Editing a nanobody against a DUF3606 protein

The target is a DUF3606 domain-containing protein from the Rhizobium/Agrobacterium group: MKTEKKKPVPTPVVDPDAADRDAMFKLYQERGPMTDVDLERAGISRESQARNAAAVAERIRLSEQVAA

The starting binder is a nanobody: QVQLQESGGGLVQAGGSLRLSCTTSGRTPRRSVLSWFRQAPGEEREFVGAIRLSDGSTYYADSVKGRFTISRDNAKNTFYLQMNSLKTEDTAVYYCAANPFLGSNYRSSSAAYWGQGTQVTVSS

Structure prediction before any mutation:
Amino acid sequence: MKTEKKKPVPTPVVDPDAADRDAMFKLYQERGPMTDVDLERAGISRESQARNAAAVAERIRLSEQVAA
Amino acid sequence: QVQLQESGGGLVQAGGSLRLSCTTSGRTPRRSVLSWFRQAPGEEREFVGAIRLSDGSTYYADSVKGRFTISRDNAKNTFYLQMNSLKTEDTAVYYCAANPFLGSNYRSSSAAYWGQGTQVTVSS
């Protein structure tokens, strides 16, 4: 089993939409398709979902093309 | 990876009916949403309807409610869009898509997988 080395993280200037895209992508990888309610419970607002869904869907599509 | 192929498009008179098919191949996630979208010339792609595979729930755009019905045949890996009472404004290329997000996000152009499209033309 590989032990992931925890790297120190400087105080980041977080783009909220980038963080939400990353979270939506990871949830899809772990659990498959998710409802808007499920995403809200994970901390991603309906407005952020609407803004970011297309980019996340594109990332999913590209990741599955490469993963062959 | 999901491969999607539409068929069943064609030319039909207003008031008529047409059934589109979407055949899926490859790995089809059991929790996916299968969606239909359409795009008329010079317009943005528009949500038509969706079916959630986990429970069979269907969703429709207001412009097609009562006229269009989505169904599936799990034995054939095929999903259908039954279009009744067709109007000239239904003329478009129709796409099936696999959508990773169910709720209100399924109405945007957010699907991860798209078919190539099938033309539907409704004459007056």

The site is mostly helical, with hydrophobic target residues such as Met24, Leu39, Val56 and Ile60, charged ones such as Asp36, Arg61 and Glu64, and a loop from Gly32 to Thr35. Numbering runs sequentially along each chain, and every edit is in the nanobody's binding loops, CDR1 to CDR3. All structures and effects come from comparing computer predictions, not from measurement.

1. Q: The starting design has no reliable pose to read contacts from. What happens with Ser32 to Tyr and Val33 to Leu in CDR1, plus Gly103 to Leu and Ala112 to Leu in CDR3?

A: Predicted affinity increases, and this becomes the reference, the design to beat. Tyr32 hydrogen-bonds to target Glu64, Leu33 meets target Pro33, Leu103 touches target Asp36 and Gln49, and Leu112 lies against target Ala57, Ile60 and Arg61. Larger side chains probably help seat the binder, though the credit cannot be divided.

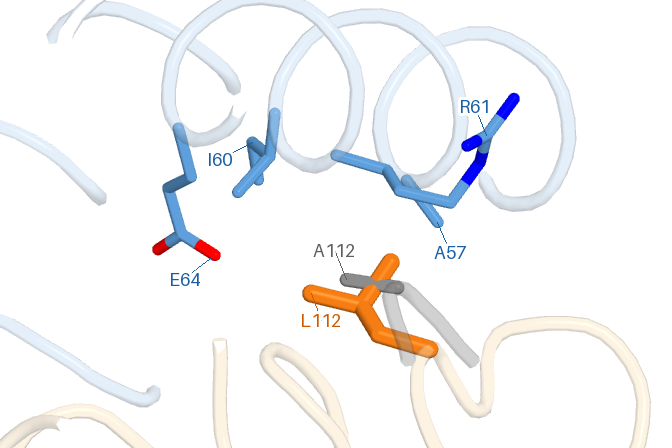
Ala112 to Leu, with the old side chain gray, the new one orange, and target Ala57, Ile60, Arg61 and Glu64 blue. The close-ups each come from a single predicted structure, whose polar contacts are dashed; a bond that most other predictions lack is treated as absent in the text.

2. Q: Binder Leu103 touches target Asp36 and Gln49, and its neighbour Ser104 hydrogen-bonds to that aspartate. What about Leu103 to Ile and Ser104 to Thr?

A: Predicted affinity is about the same, so the reference stays. Ile103 touches target Gln49 and Ala53, while Thr104 keeps the hydrogen bonds. These conservative edits seem to preserve the local chemistry.

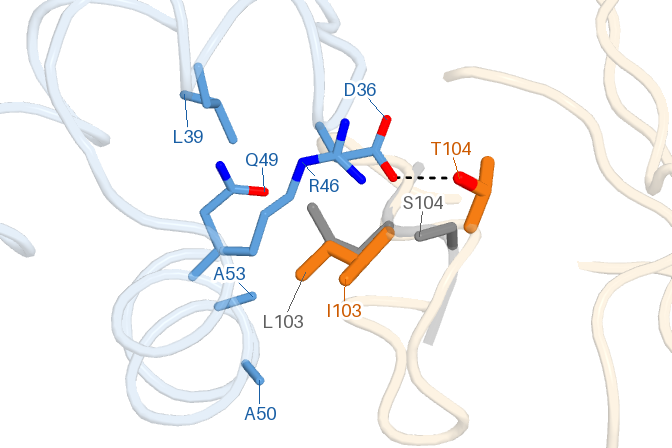
Leu103 to Ile and Ser104 to Thr, near target Asp36, Gln49 and Ala53.

3. Q: Binder Tyr59 in CDR2 rests on target Thr35, and Tyr113 in CDR3 grazes target Arg61 and Glu64. What if Tyr59 to Gln and Tyr113 to Asn accompany Leu103 to Tyr and Ser104 to Leu, both beside target Asp36?

A: The variant is predicted to bind far worse and has no dependable pose. Crowding near the aspartate and loss of the serine hydroxyl are possible causes.

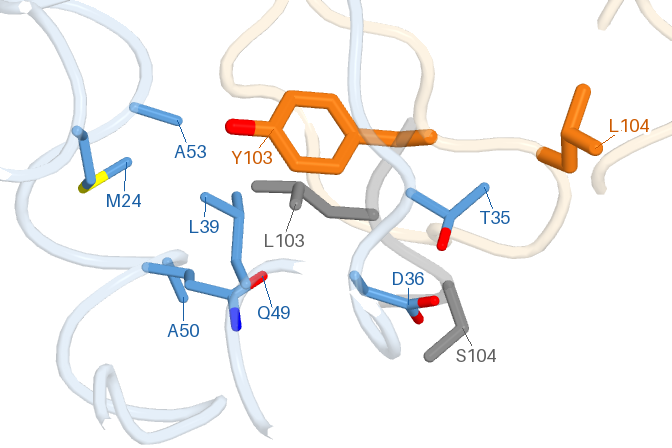
Leu103 to Tyr and Ser104 to Leu, near target Thr35, Asp36 and Gln49.

4. Q: Binder Arg31, Leu102 and Ser110 lean on target Tyr28, Thr35 and Ala53 respectively, and binder Leu112 covers target Ala57, Ile60 and Arg61. How do Arg31 to Gly, Leu102 to Asp, Ser110 to Thr and Leu112 to Asn fare?

A: The predicted effect is strongly negative, with no clear placement. Two leucines turn polar, and the new aspartate may be repelled by target Asp36.

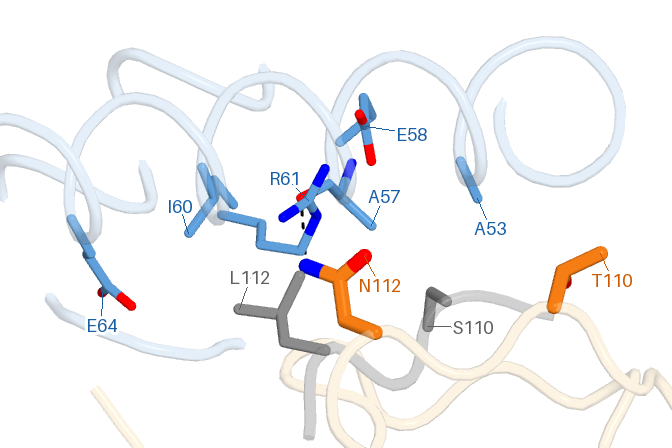
Leu112 to Asn and Ser110 to Thr, near target Ala53, Ala57 and Arg61.

5. Q: Binder Tyr32 bonds to target Glu64, while binder leucines 102, 103 and 112 lie near target Thr35, Gln49 and Ala57 respectively. What follows from Tyr32 to Leu, Leu102 to Asn, Leu103 to Thr and Leu112 to Arg?

A: Predicted affinity decreases sharply, and the pose becomes uncertain. Lost hydrophobic packing is a plausible reason, as is a positive charge placed beside target Arg61.

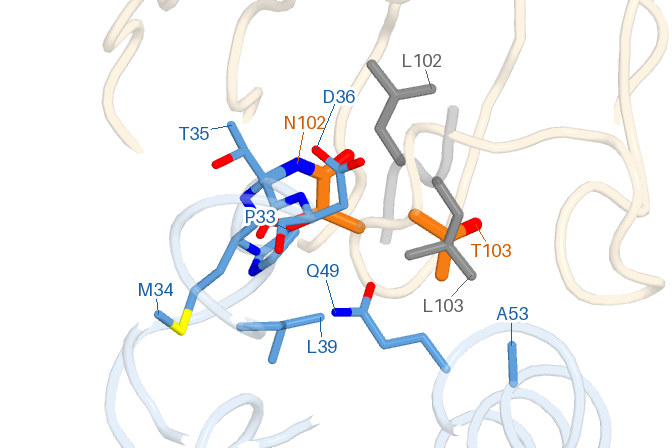
Leu103 to Thr and Leu102 to Asn, near target Met34, Thr35, Asp36 and Gln49.

6. Q: In CDR1, Tyr32 contacts target Glu64 and Leu33 contacts target Pro33. What do Tyr32 to Ala and Leu33 to Val do?

A: This design is predicted to bind worse, without a settled pose. The result suggests that at least one of the larger side chains helps hold the loop against the target.

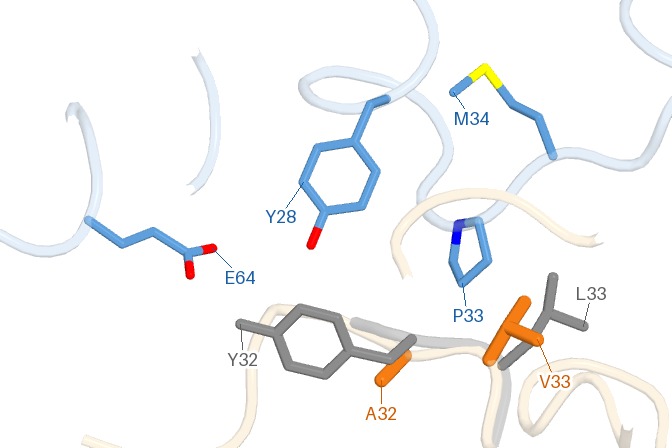
Tyr32 to Ala and Leu33 to Val, near target Tyr28, Pro33, Met34 and Glu64.

7. Q: Ser110 in CDR3 sits against target Ala53. What is the effect of Ser110 to Leu?

A: Predicted affinity increases greatly, and the edit enters the reference. Leu110 covers target Ala53 and Ala54, and binder Phe101 gains contact with target Met34. Alanines leave an open, nonpolar patch on a helix, which leucine probably buries better than a small, polar serine can.

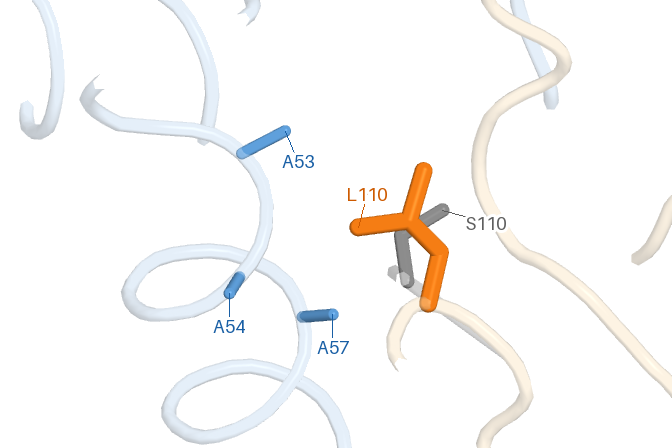
Ser110 to Leu, near target Ala53, Ala54 and Ala57.

8. Q: Binder Leu33 and Arg52 meet target Pro33, and the arginine forms a salt bridge with target Asp38. Binder Phe101 nestles among target Met24, Tyr28, Met34, Leu39, Val56 and Ile60, and binder Leu110 covers the alanine patch. What about Leu33 to Phe, Arg52 to Ala, Phe101 to Tyr and Leu110 to Tyr?

A: The predicted effect is large and negative. Phe33 spreads along the target loop, Tyr110 keeps the patch, and Tyr101 bonds to the backbone of target Met24. However, the salt bridge disappears, as do backbone hydrogen bonds to target Tyr28 and Met34. These losses may outweigh the added contacts.

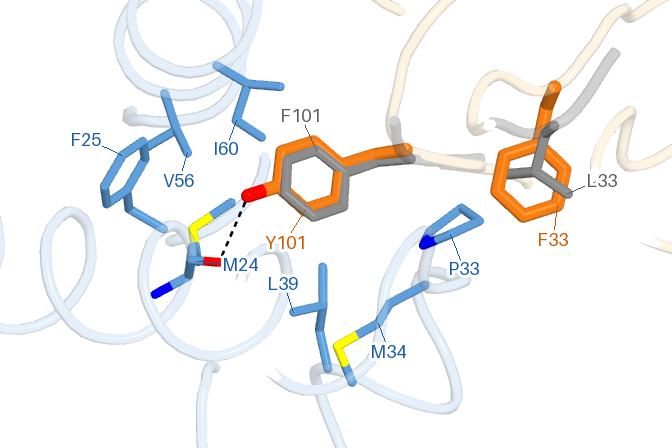
Phe101 to Tyr and Leu33 to Phe, near target Met24, Pro33, Met34 and Val56.

9. Q: Tyr106 and Arg107 in CDR3 make no consistent contact with the target. What happens with Tyr106 to Gly and Arg107 to Asn?

A: The variant is predicted to bind better and becomes the reference. Neither new residue steadily touches the target, so the contacts do not explain the gain.

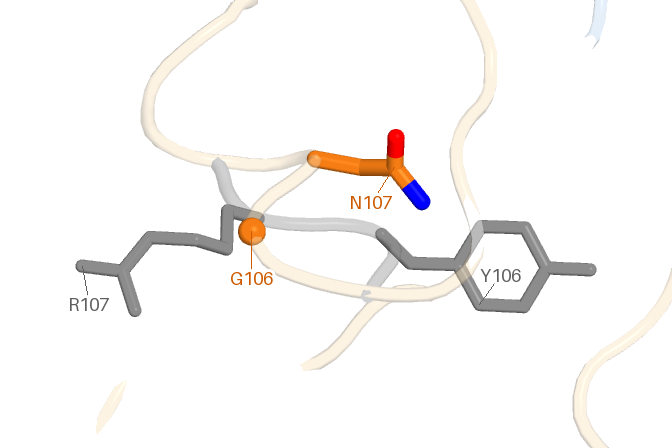
Tyr106 to Gly and Arg107 to Asn, with the old binder laid onto the new pose and no target residue near enough to draw.

10. Q: Binder Tyr32 both lies against and hydrogen-bonds to target Glu64. What does Tyr32 to Ile do alone?

A: Predicted affinity decreases steeply, and no trustworthy pose remains. Isoleucine lacks both the ring and the hydroxyl, so hydrophobic bulk alone appears insufficient here.

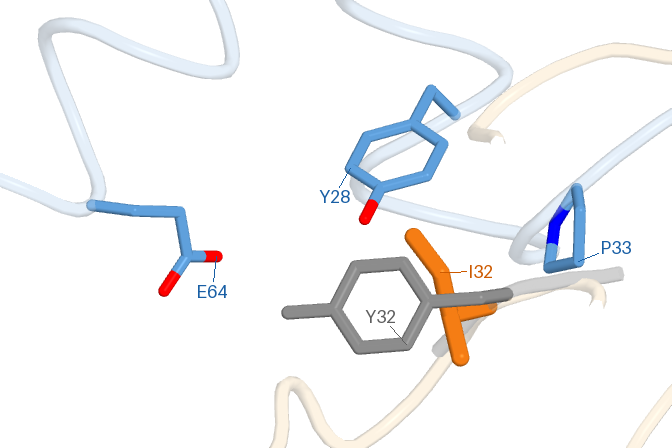
Tyr32 to Ile, near target Tyr28, Pro33 and Glu64.

11. Q: Binder Leu33 touches target Pro33, and binder Leu110 spans target Ala53 and Ala54. How do Leu33 to Ile and Leu110 to Tyr compare?

A: The predicted effect is negative. Ile33 still meets the proline, but Tyr110 misses target Ala54. Leucine's shape may fit better at either position, or both.

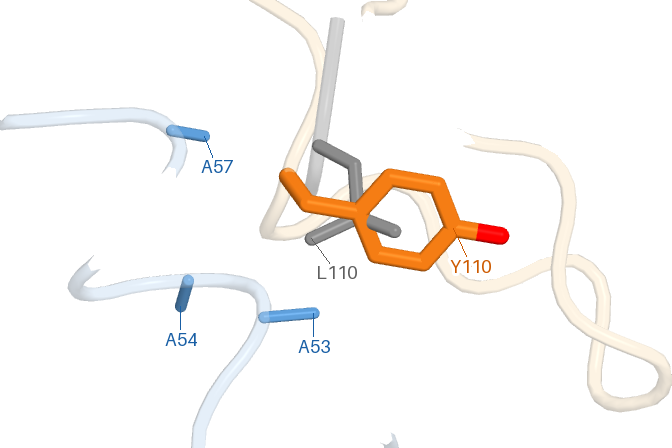
Leu110 to Tyr, near target Ala53, Ala54 and Ala57.

12. Q: What about Leu33 to Val alone, restoring the starting residue opposite target Pro33?

A: It is predicted to bind far worse. Val33 still touches the proline, but binder Pro100 loses its backbone hydrogen bond with target Met34. Leucine's longer reach may help keep CDR3 aligned with the target loop.

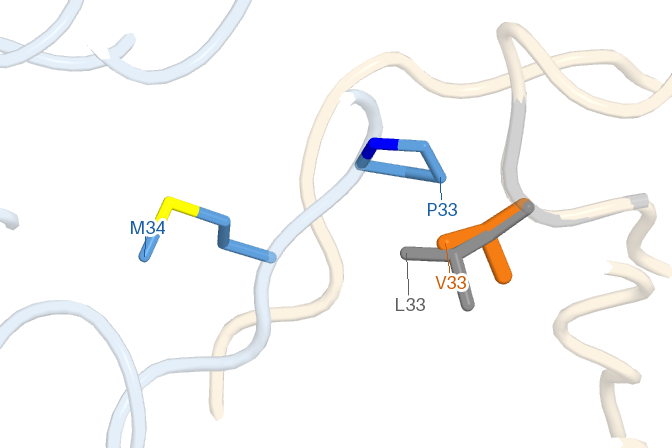
Leu33 to Val, near target Pro33 and Met34.

13. Q: In the reference, binder Leu112 rests on target Ala57 and Arg61. What comes of Leu112 to Thr?

A: Predicted affinity decreases greatly. Thr112 touches only the arginine, and target Glu64 loses packing from binder Arg27 and a hydrogen bond from binder Tyr113. Threonine is probably too short and polar to cover this stretch of helix.

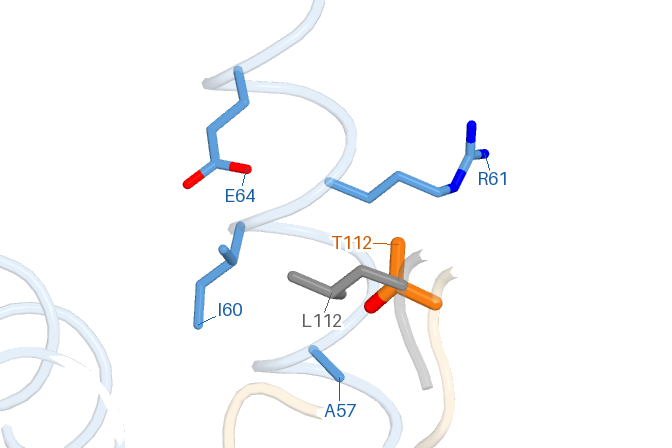
Leu112 to Thr, near target Ala57, Ile60, Arg61 and Glu64.

14. Q: Binder Arg27 and Arg52 form salt bridges with target Glu64 and Asp38 respectively. What if Arg27 to Ile and Arg52 to Asn join Leu33 to Phe, at target Pro33, and Leu110 to Lys, at the alanine patch?

A: A strongly negative effect is predicted. Phe33 adds contact with target Met34 and Thr35, but both salt bridges vanish and Lys110 misses target Ala53. Lost charge pairing and a charge on a nonpolar patch could both contribute.

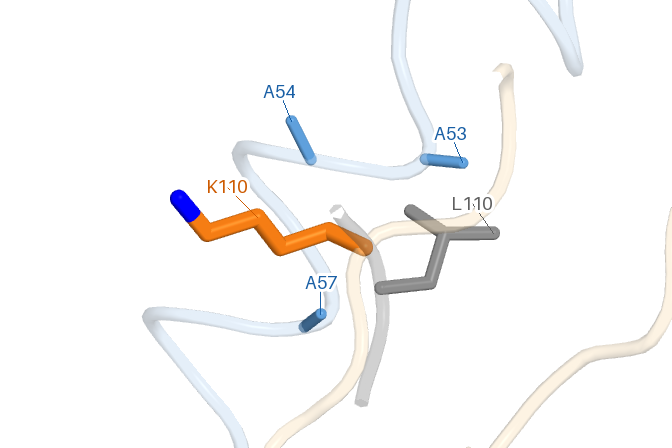
Leu110 to Lys, near target Ala53, Ala54 and Ala57.

15. Q: Binder Tyr113 hydrogen-bonds to target Glu64 in the reference. How does Tyr113 to Pro fare?

A: The design is predicted to bind much worse and cannot be placed with confidence. Proline removes the hydroxyl and restricts the backbone, and either could be responsible.

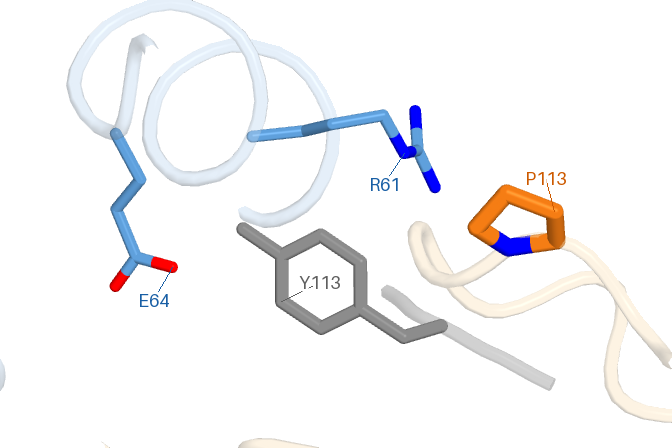
Tyr113 to Pro, with the variant laid onto the earlier design's pose near target Arg61 and Glu64.

16. Q: Binder Leu33 meets target Pro33, and binder Leu112 meets target Ala57 and Arg61. What do Leu33 to Asp and Leu112 to Phe bring?

A: Predicted affinity decreases sharply, leaving no reliable pose. Aspartate is probably a poor partner for proline's nonpolar ring, and phenylalanine may crowd the helix.

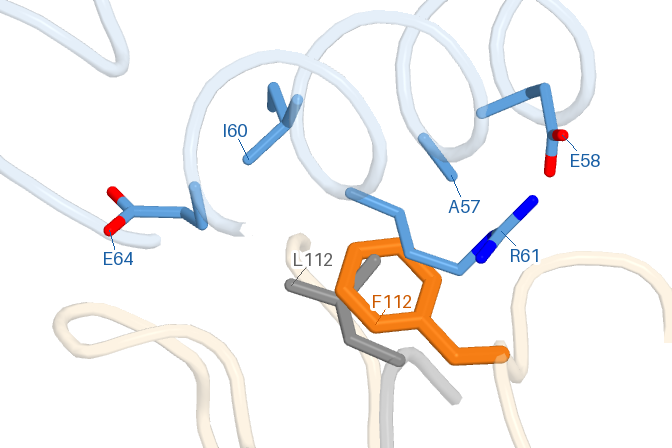
Leu112 to Phe, near target Ala57, Ile60 and Arg61.

17. Q: Binder Pro100 lies against target Tyr28, Ala57 and Ile60, binder Leu103 and Ser104 contact target Asp36, and binder Leu33 touches target Pro33. What about Leu33 to Val, Pro100 to Ile, Leu103 to Gly and Ser104 to Gly?

A: The predicted effect is strongly negative, and the pose is unresolved. The valine is already costly alone, and removing a proline while adding glycines may also loosen CDR3.

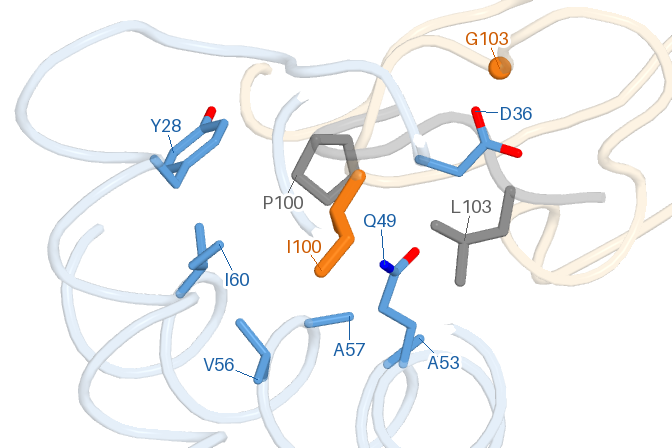
Pro100 to Ile and Leu103 to Gly, near target Tyr28, Asp36, Gln49 and Ile60.

The best design comes from trial 9 and is predicted to bind far better than the start. It carries Tyr32, Leu33, Leu103, Gly106, Asn107, Leu110 and Leu112: QVQLQESGGGLVQAGGSLRLSCTTSGRTPRRYLLSWFRQAPGEEREFVGAIRLSDGSTYYADSVKGRFTISRDNAKNTFYLQMNSLKTEDTAVYYCAANPFLLSNGNSSLALYWGQGTQVTVSS

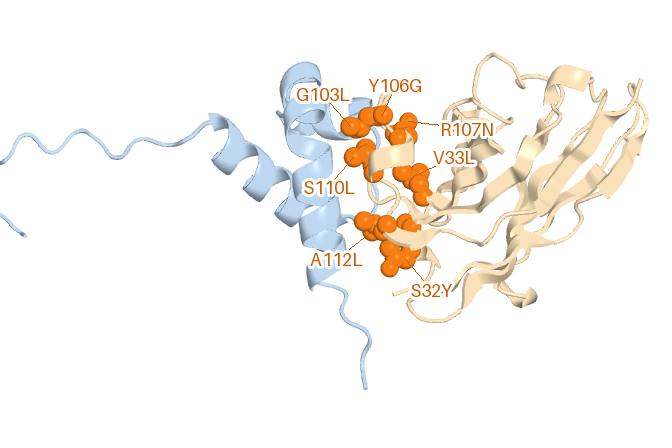
The final complex, with the target pale blue, the binder pale orange and side chains that differ from the start as orange spheres.

For this target, the predictions favor a hydrophobic CDR3 with polar contacts around it. Binder Pro100 and Phe101 occupy the nonpolar centre, while the backbone at binder positions 100, 102 and 104 hydrogen-bonds to target Met34 and Asp36. Leucine is favored at binder positions 110 and 112, along the helix from target Ala53 to Arg61, and at binder position 33, against target Pro33. Binder positions 103 and 104 tolerate a conservative pair of edits, and Gly106 with Asn107 is favored for unclear reasons.

At the edges, the favored design surrounds target Glu64 with binder Tyr32, Tyr113 and Arg27, and pairs target Asp38 with binder Arg52, though the arginines are never edited alone. The predictions disfavor shortening binder Leu33 or Leu112 and trading those tyrosines for side chains that cannot hydrogen-bond. Less certainly, since the evidence comes from combined edits, they also disfavor charges or bulky rings in place of the interface leucines.